The target is RRP4, an RNA-binding subunit of the archaeal exosome. The binder, an antibody Fv, sits on a patch of strands, loops and a short helical stretch that mixes charged and hydrophobic side chains. All structures and effects described here come from computational prediction and may not reflect real binding.

Target sequence: MTKIVVPGELLASTPQRVEFAFVEDGKTYSSVVGLFDEANLRLVPLEGTYMPTQYDIIVGVVDEVKFAGYNVDISSPYKGFISARDSRFEYELGDILSAKVREVDEVKNVNLEGTRKLDGGEIVEISPAKVPRVIGKKNSMLDMIRAATRTEILVGKNGRIWIKGGNTALAARTILKIEKEAHTTGLTERISTLLKEEISK

Starting antibody: VH: QVQLQQSGGGSVKPGGSLKLSCSASGFTYKKGLYSWVRQTPEKRLEWVASMRGETLILYPDTVKGRFTISRDTVKNIVYLQMSSLRSEDTAMYYCVRGEGFFEYWGQGTTVTVSS VL: DVLLTQTPLSLPVSLGEQASISCRSSQSVLNSNGSLLYEWYLQKPGQSPKLLIYKVSNRASGVPDRFSGSGSGTDFTLKISRVEAEDLGIYYCFQLTDSSATFGGGTKLEIK

Backbone model:
Amino acid sequence: MTKIVVPGELLASTPQRVEFAFVEDGKTYSSVVGLFDEANLRLVPLEGTYMPTQYDIIVGVVDEVKFAGYNVDISSPYKGFISARDSRFEYELGDILSAKVREVDEVKNVNLEGTRKLDGGEIVEISPAKVPRVIGKKNSMLDMIRAATRTEILVGKNGRIWIKGGNTALAARTILKIEKEAHTTGLTERISTLLKEEISK
Amino acid sequence: QVQLQQSGGGSVKPGGSLKLSCSASGFTYKKGLYSWVRQTPEKRLEWVASMRGETLILYPDTVKGRFTISRDTVKNIVYLQMSSLRSEDTAMYYCVRGEGFFEYWGQGTTVTVSS
Amino acid sequence: DVLLTQTPLSLPVSLGEQASISCRSSQSVLNSNGSLLYEWYLQKPGQSPKLLIYKVSNRASGVPDRFSGSGSGTDFTLKISRVEAEDLGIYYCFQLTDSSATFGGGTKLEIK
């Protein structure tokens, strides 16, 4: 039987090898929102859960300022952190930034580096699972959007996409259409046609 | 070159008030962790206030409610407003700046609280 | 609440000797980010305190390599391999948490 589980929910009273789960105090817990098949010990994440990996580029929001640095929301069950010693810039609560995941440590803290504050612009949020479709092979989809809309676009692997300048409304609408239709064939051609039609108006 | 230049110390009776000033100059970034650390006559160092930006403002319980750290971001001056002063507040007060450490220290300003 | 206990309180040494100062924290406090935020400061006579060592063992800019820091858990040590006259003063250990800062009681290094 399957059931929906949330992060921190008990999956088994013994240590079990379950993908997207963790073992603590001899018990197994979910790391994600997902469908758990108790009989087969299989956990399938629902779309939209971001699990950080080293070298990921993300878009984050500062949600706590501390003596030693900053807690950063990265749209994940895990917390992002920027060391104040290692940052060239001071951040405030609510600042939006890009960063690279330097490491995910043993207690699931996500240490961030290479941070840049993102001033102005807009954020579009999509499922992290759909990010590859927005980028396309060799950046083909993303470059098409940039060229047609004349926008600066930064795509976070966590599903947050920052857009600035140009026709931000068209860029955002196009990205959301790609997410909605990501499972279909012929998407690149439809997006190309959409963008050409909107530019000629 | 970086400097933390302090002023505003002096003598005051118990229950009195003083405001200390610290002018920061020469830093590549105006922002940072600004702190006040005092040294008692017994040579103990005690942290008394810190601020980073507008959202992090911290005090130990010993001075909370009596001391207020603030800054003028245009002039880049950090203040310590001290009120309800007690004899145990007698100390050399240092203005301190760092990026998560107490890296740069001012020259110190003496505060004496006595009858 | 973290308490830092330094020993000894006074440390007489001859020039050229090794000196060792201990600092003990009342709790093993690893920062939730895996960093140990232990530091050492030196206050020479008539001067403001200066940072010597940060993150347990990293020398601050301009600090001679005869100074070394070490430690783990609750026990931390500053060593001076060959004491020089300019090393005289009061040494303080220091711990920073997410919301507080604590100094040790100080160790006076004296030549005798």

Numbering runs sequentially along each chain. Antibody residues are marked VH or VL, and all others belong to the target. At the outset, VH CDR-H2 lies along V65, K66, F67, E92 and L93, CDR-H1 reaches R88 and E90, and CDR-H3 meets R85. VL touches K66, F67, F81, R85 and N109. Each mutant is compared with the parent sequence, meaning the best design so far.

## Mutant 1: VH 29 and 56

Changing Y to W at VH position 29 and L to F at VH position 56 leaves predicted binding about the same. In CDR-H1, the tryptophan loses the tyrosine's packing against R88. In CDR-H2, the phenylalanine keeps V65 and K66 and also reaches F67. These changes may offset each other, or both may matter little. Neither is kept.

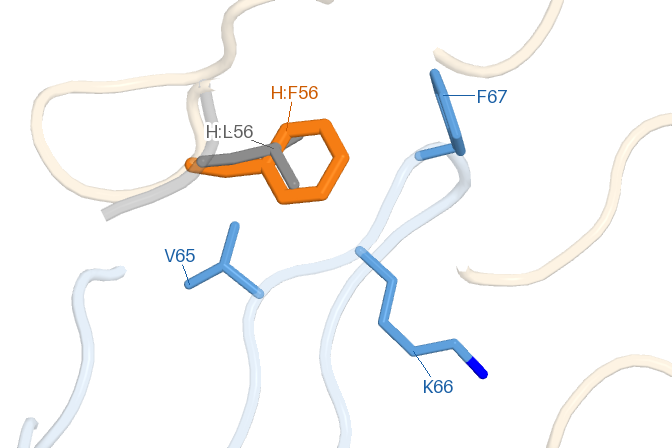
VH L56F beside target V65, K66 and F67, with the old side chain gray, the new one orange and target residues blue. In every panel, a dashed line is a polar contact in that particular model; only those that persist from model to model count as bonds in the text.

## Mutant 2: VH 33

Mutating L to I at VH position 33 is predicted to diminish binding. The CDR-H1 leucine rests against F67, and with isoleucine the model cannot place the antibody confidently. Isoleucine is similarly hydrophobic but branches closer to the backbone, so shape may matter here. Leucine stays.

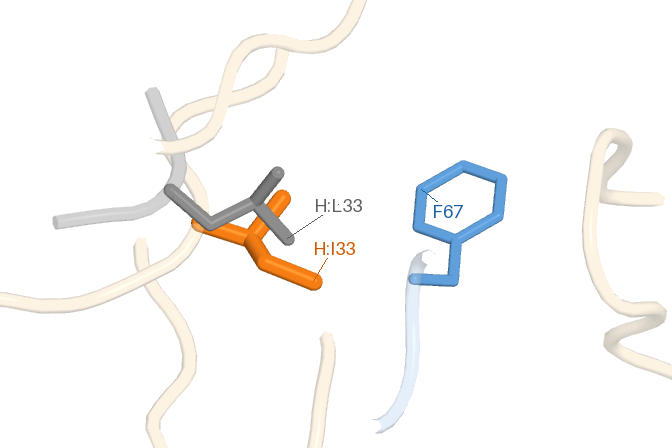
VH L33I next to target F67.

## Mutant 3: VH 55 and VL 96

With T to H at VH position 55 and L to V at VL position 96, the ranking is essentially unchanged. Histidine trades the threonine's hydrogen bond to E92 for packing and still touches L93. The smaller valine in CDR-L3 still meets F67. Elsewhere, VH F101 exchanges R85 for F67, and VL S32 loses its backbone hydrogen bond to N109. The rearrangement brings no net gain, and the parent sequence stands.

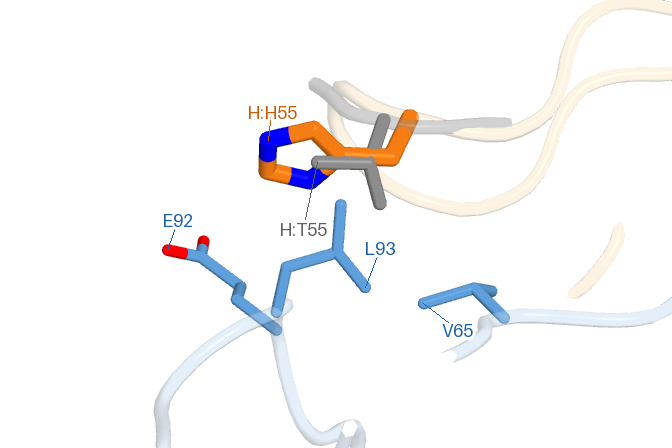
VH T55H with target V65, E92 and L93.

## Mutant 4: VH 58 and VL 32

The calculation disfavors L to F at VH position 58 combined with L1-loop mutation S to R at VL position 32. VH L58 originally packs against F67, while the VL S32 backbone bonds to N109. The mutant has no reliable docked structure. A bulky ring could crowd F67, or arginine could be repelled by nearby K66, but the two effects cannot be separated. Both mutations are dropped.

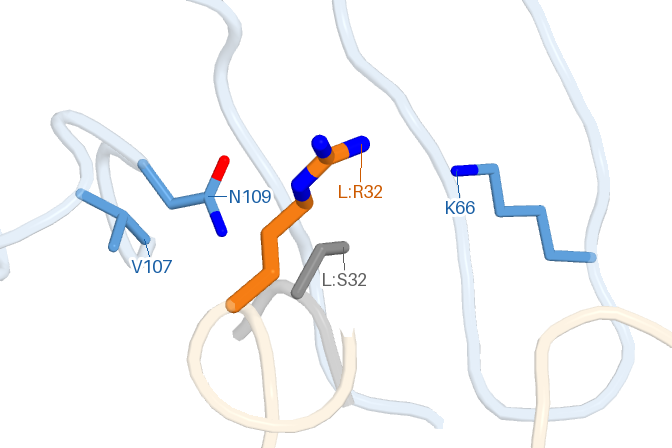
VL S32R near target K66, V107 and N109.

## Mutant 5: VH 53 and 56

After G to P at VH position 53 and L to H at VH position 56, predicted binding is much weaker. The glycine only grazes E90 and E92, whereas the leucine lies against V65 and K66. The new arrangement is too uncertain to interpret. Proline may distort CDR-H2, and histidine may be too polar for the leucine's spot. The pair is discarded.

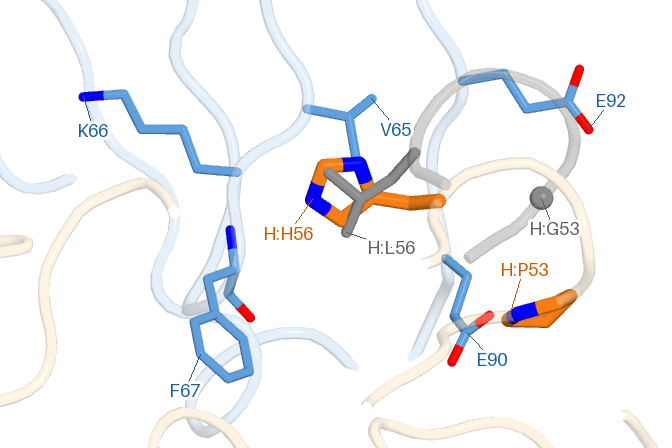
VH L56H and G53P with target V65, K66, F67, E90 and E92.

## Mutant 6: VH 31

Substituting K to F at VH position 31 makes no clear difference to predicted binding. The CDR-H1 lysine packs against E90, and phenylalanine keeps that contact while adding F89. An extra hydrophobic contact evidently need not improve a design, so lysine remains.

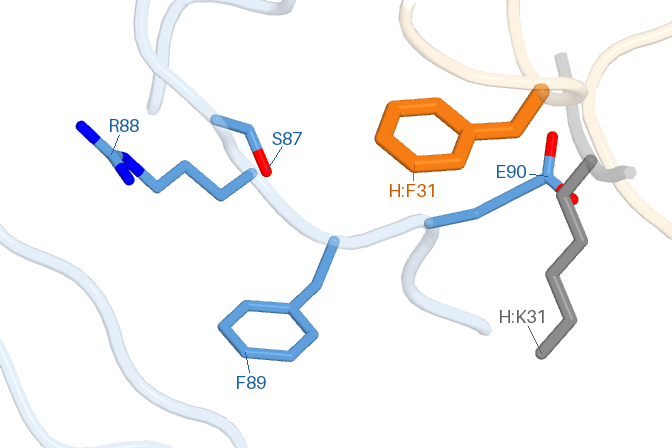
VH K31F alongside target S87, R88, F89 and E90.

## Mutant 7: VH 58 and VL 54

The mutant with L to I at VH position 58 and Y to F at VL position 54 ranks level with the parent sequence. Isoleucine preserves the packing on F67. The VL framework ring still lies against R85, suggesting that its hydroxyl is dispensable. Neither mutation is carried forward.

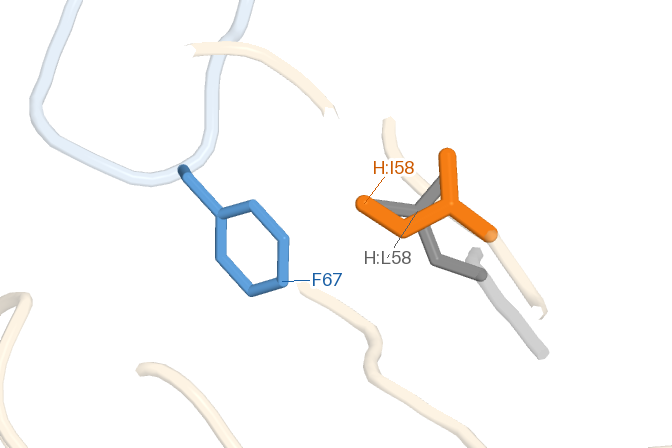
VH L58I against target F67.

## Mutant 8: VH 56

On its own, L to N at VH position 56 is strongly disfavored by the calculation. Where leucine covers V65 and K66, asparagine yields no trustworthy complex. Phenylalanine is tolerated here and the histidine-containing mutant fares badly, so this position probably needs a hydrophobic side chain to cover V65 and the carbon stretch of K66. Leucine is retained.

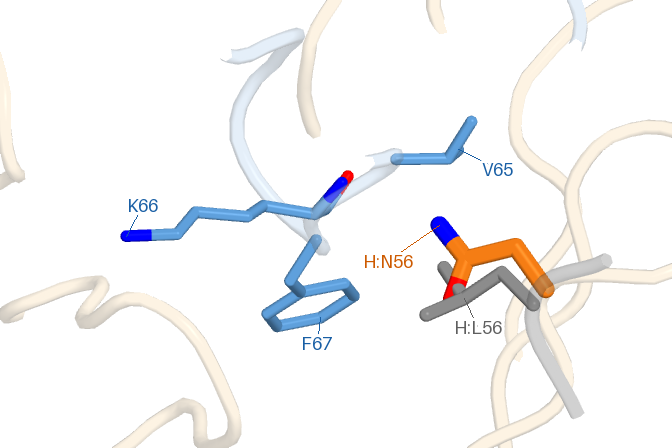
VH L56N with target V65, K66 and F67.

## Mutant 9: VH 53 and 99

Pairing G to Y at VH position 53 with E to L at VH position 99 ranks worse. The CDR-H3 glutamate binds R85 backbone to backbone in the parent sequence, but the mutant's placement is uncertain. Both replacements of VH G53 accompany losses, hinting that the loop needs glycine's small size or flexibility, although neither is tested alone. The parent sequence is unchanged.

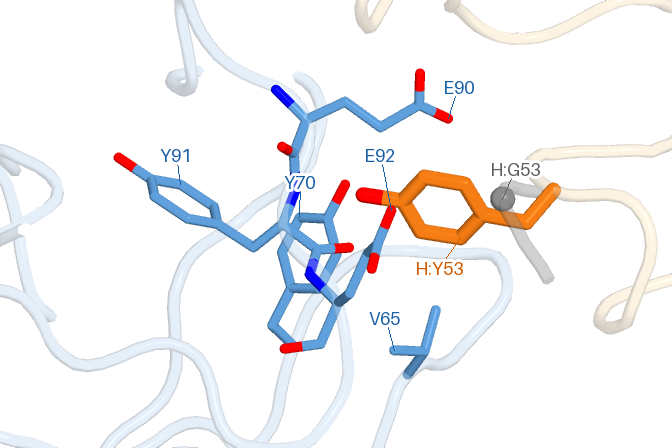
VH G53Y near target V65, Y70, E90, Y91 and E92.

## Mutant 10: VH 29

Predicted binding holds steady with Y to S at VH position 29. Serine gives up the packing on R88, while VH L56 gains contact with F67 and VH E99 comes close to the like-charged E90. Since both tryptophan and serine lose R88 without an evident penalty, that contact seems to contribute little. The mutation is not adopted.

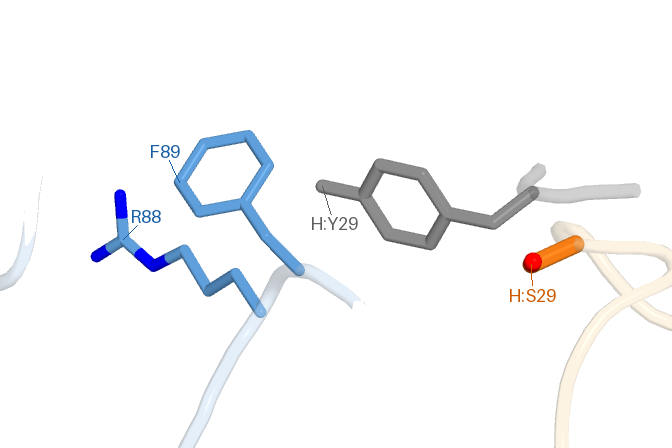
VH Y29S beside target R88 and F89.

## Mutant 11: VH 101

Changing F to R at VH position 101 is predicted to boost binding. Like the phenylalanine, this CDR-H3 arginine packs against R85, but it also brings two positive charges together, so the local contacts do not explain the gain. The benefit may be indirect: VH K31 now hydrogen-bonds to the S87 backbone and packs against R88 and F89. This mutant becomes the parent sequence.

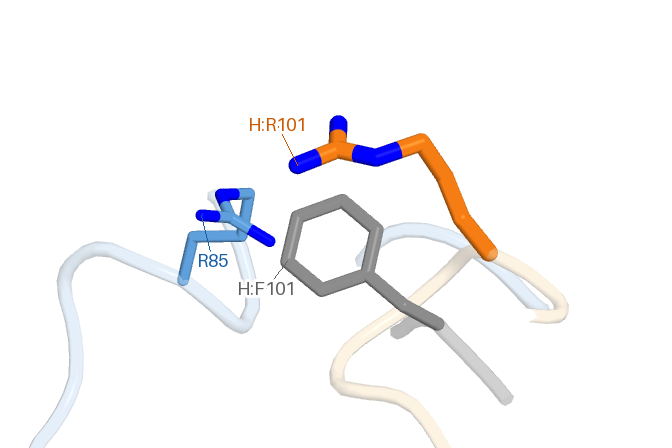
VH F101R next to target R85.

## Mutant 12: VH 54 and VL 99

The calculation favors E to S at VH position 54 together with S to Y at VL position 99. The new VH serine preserves a backbone hydrogen bond to E92 and removes a negative charge near that glutamate. In CDR-L3, the old serine only brushes F67, whereas tyrosine hydrogen-bonds to E64 and packs against E64 and K66. VL D98 also recovers its backbone bond to F67. Either mutation could be responsible, and both are carried forward.

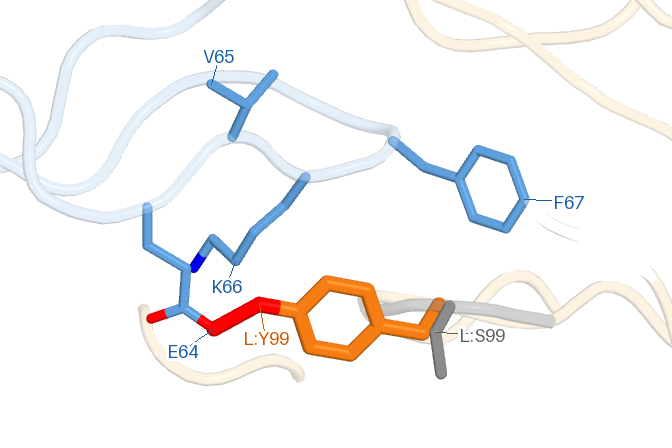
VL S99Y with target E64, V65, K66 and F67.

## Mutant 13: VH 52 and VL 33

Combining R to I at VH position 52 with N to Y at VL position 33 ranks far worse. The CDR-H2 arginine packs against V65 and Y70 and hydrogen-bonds to the backbone of K66 and F67. Isoleucine cannot make those bonds and merely touches F67 and E90, while VH S54 and T55 lose their bonds to E92. In CDR-L1, tyrosine keeps F81 and N109 but swaps a hydrogen bond to K66 for one to N71. Loss of the CDR-H2 network is the likelier cause, though it is not isolated. Both mutations are rejected.

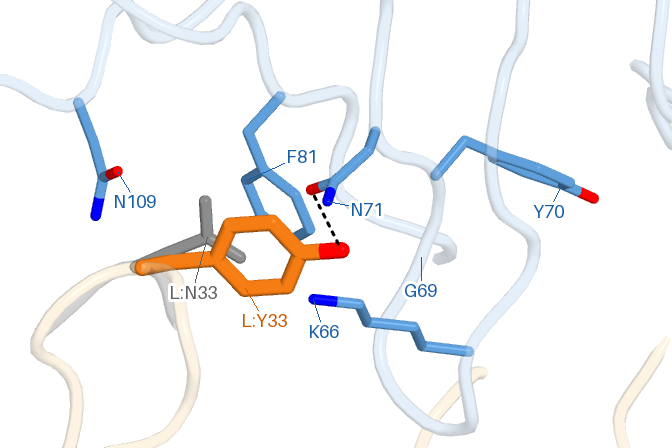
VL N33Y among target K66, G69, Y70, N71, F81 and N109.

## Mutant 14: VH 55 and 58

Predicted binding is stronger with T to S at VH position 55 and L to V at VH position 58. Serine keeps the threonine's hydrogen bonds to E92 and the L93 backbone, along with its packing on V65 and L93, and adds packing on E92. Valine still contacts F67. Smaller side chains may let CDR-H2 settle more comfortably, but the contacts change too little to say. Both mutations are kept.

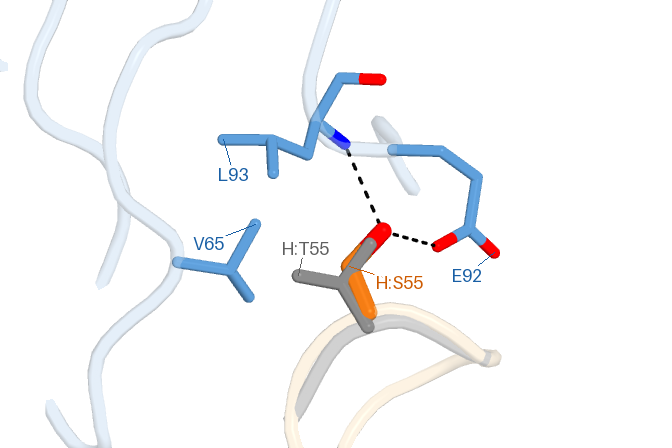
VH T55S with target V65, E92 and L93.

## What this target wants

The best design carries VH E54S, T55S, L58V and F101R, plus VL S99Y. It ranks far better than the starting antibody, and its interface is confidently predicted.

Final antibody: VH: QVQLQQSGGGSVKPGGSLKLSCSASGFTYKKGLYSWVRQTPEKRLEWVASMRGSSLIVYPDTVKGRFTISRDTVKNIVYLQMSSLRSEDTAMYYCVRGEGRFEYWGQGTTVTVSS VL: DVLLTQTPLSLPVSLGEQASISCRSSQSVLNSNGSLLYEWYLQKPGQSPKLLIYKVSNRASGVPDRFSGSGSGTDFTLKISRVEAEDLGIYYCFQLTDYSATFGGGTKLEIK

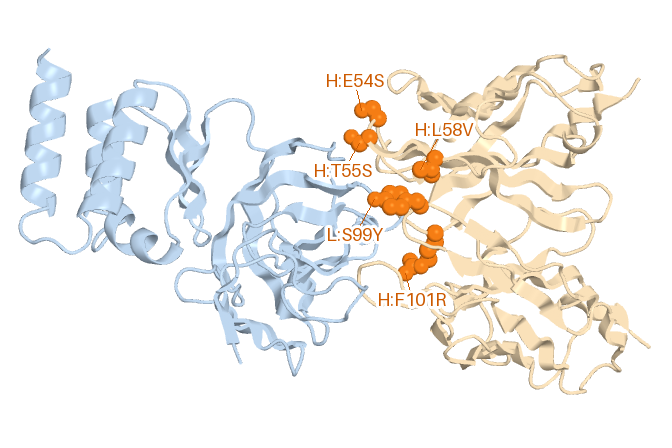
The final complex, with the target pale blue, the antibody pale orange and mutated side chains as orange spheres.

The predictions favor a largely hydrophobic cradle for F67, formed by VH L33, W47, S50, L56 and V58 with VL L96. Leucine is preferred over isoleucine at VH 33, position 56 needs a hydrophobic side chain, and aliphatic residues suit position 58.

Around this core, the favored design uses polar contacts. VH R52 bonds to the backbone of K66 and F67, and serines at VH 54 and 55 engage E92. VL D98 forms a salt bridge with K66, VL Y99 reaches E64, and VL N33 bonds to K66 and N109. Salt bridges also link VH E103 to R85 and VH R71 to E90. Arginine is favored over phenylalanine at VH 101 despite neighboring R85, while VH 29 and 31 tolerate substitution.

The calculations argue most directly against asparagine at VH 56 and isoleucine at VH 33. On the less certain evidence of paired mutations, they also discourage replacing VH R52 or G53, or enlarging VH 58 and VL 32 together.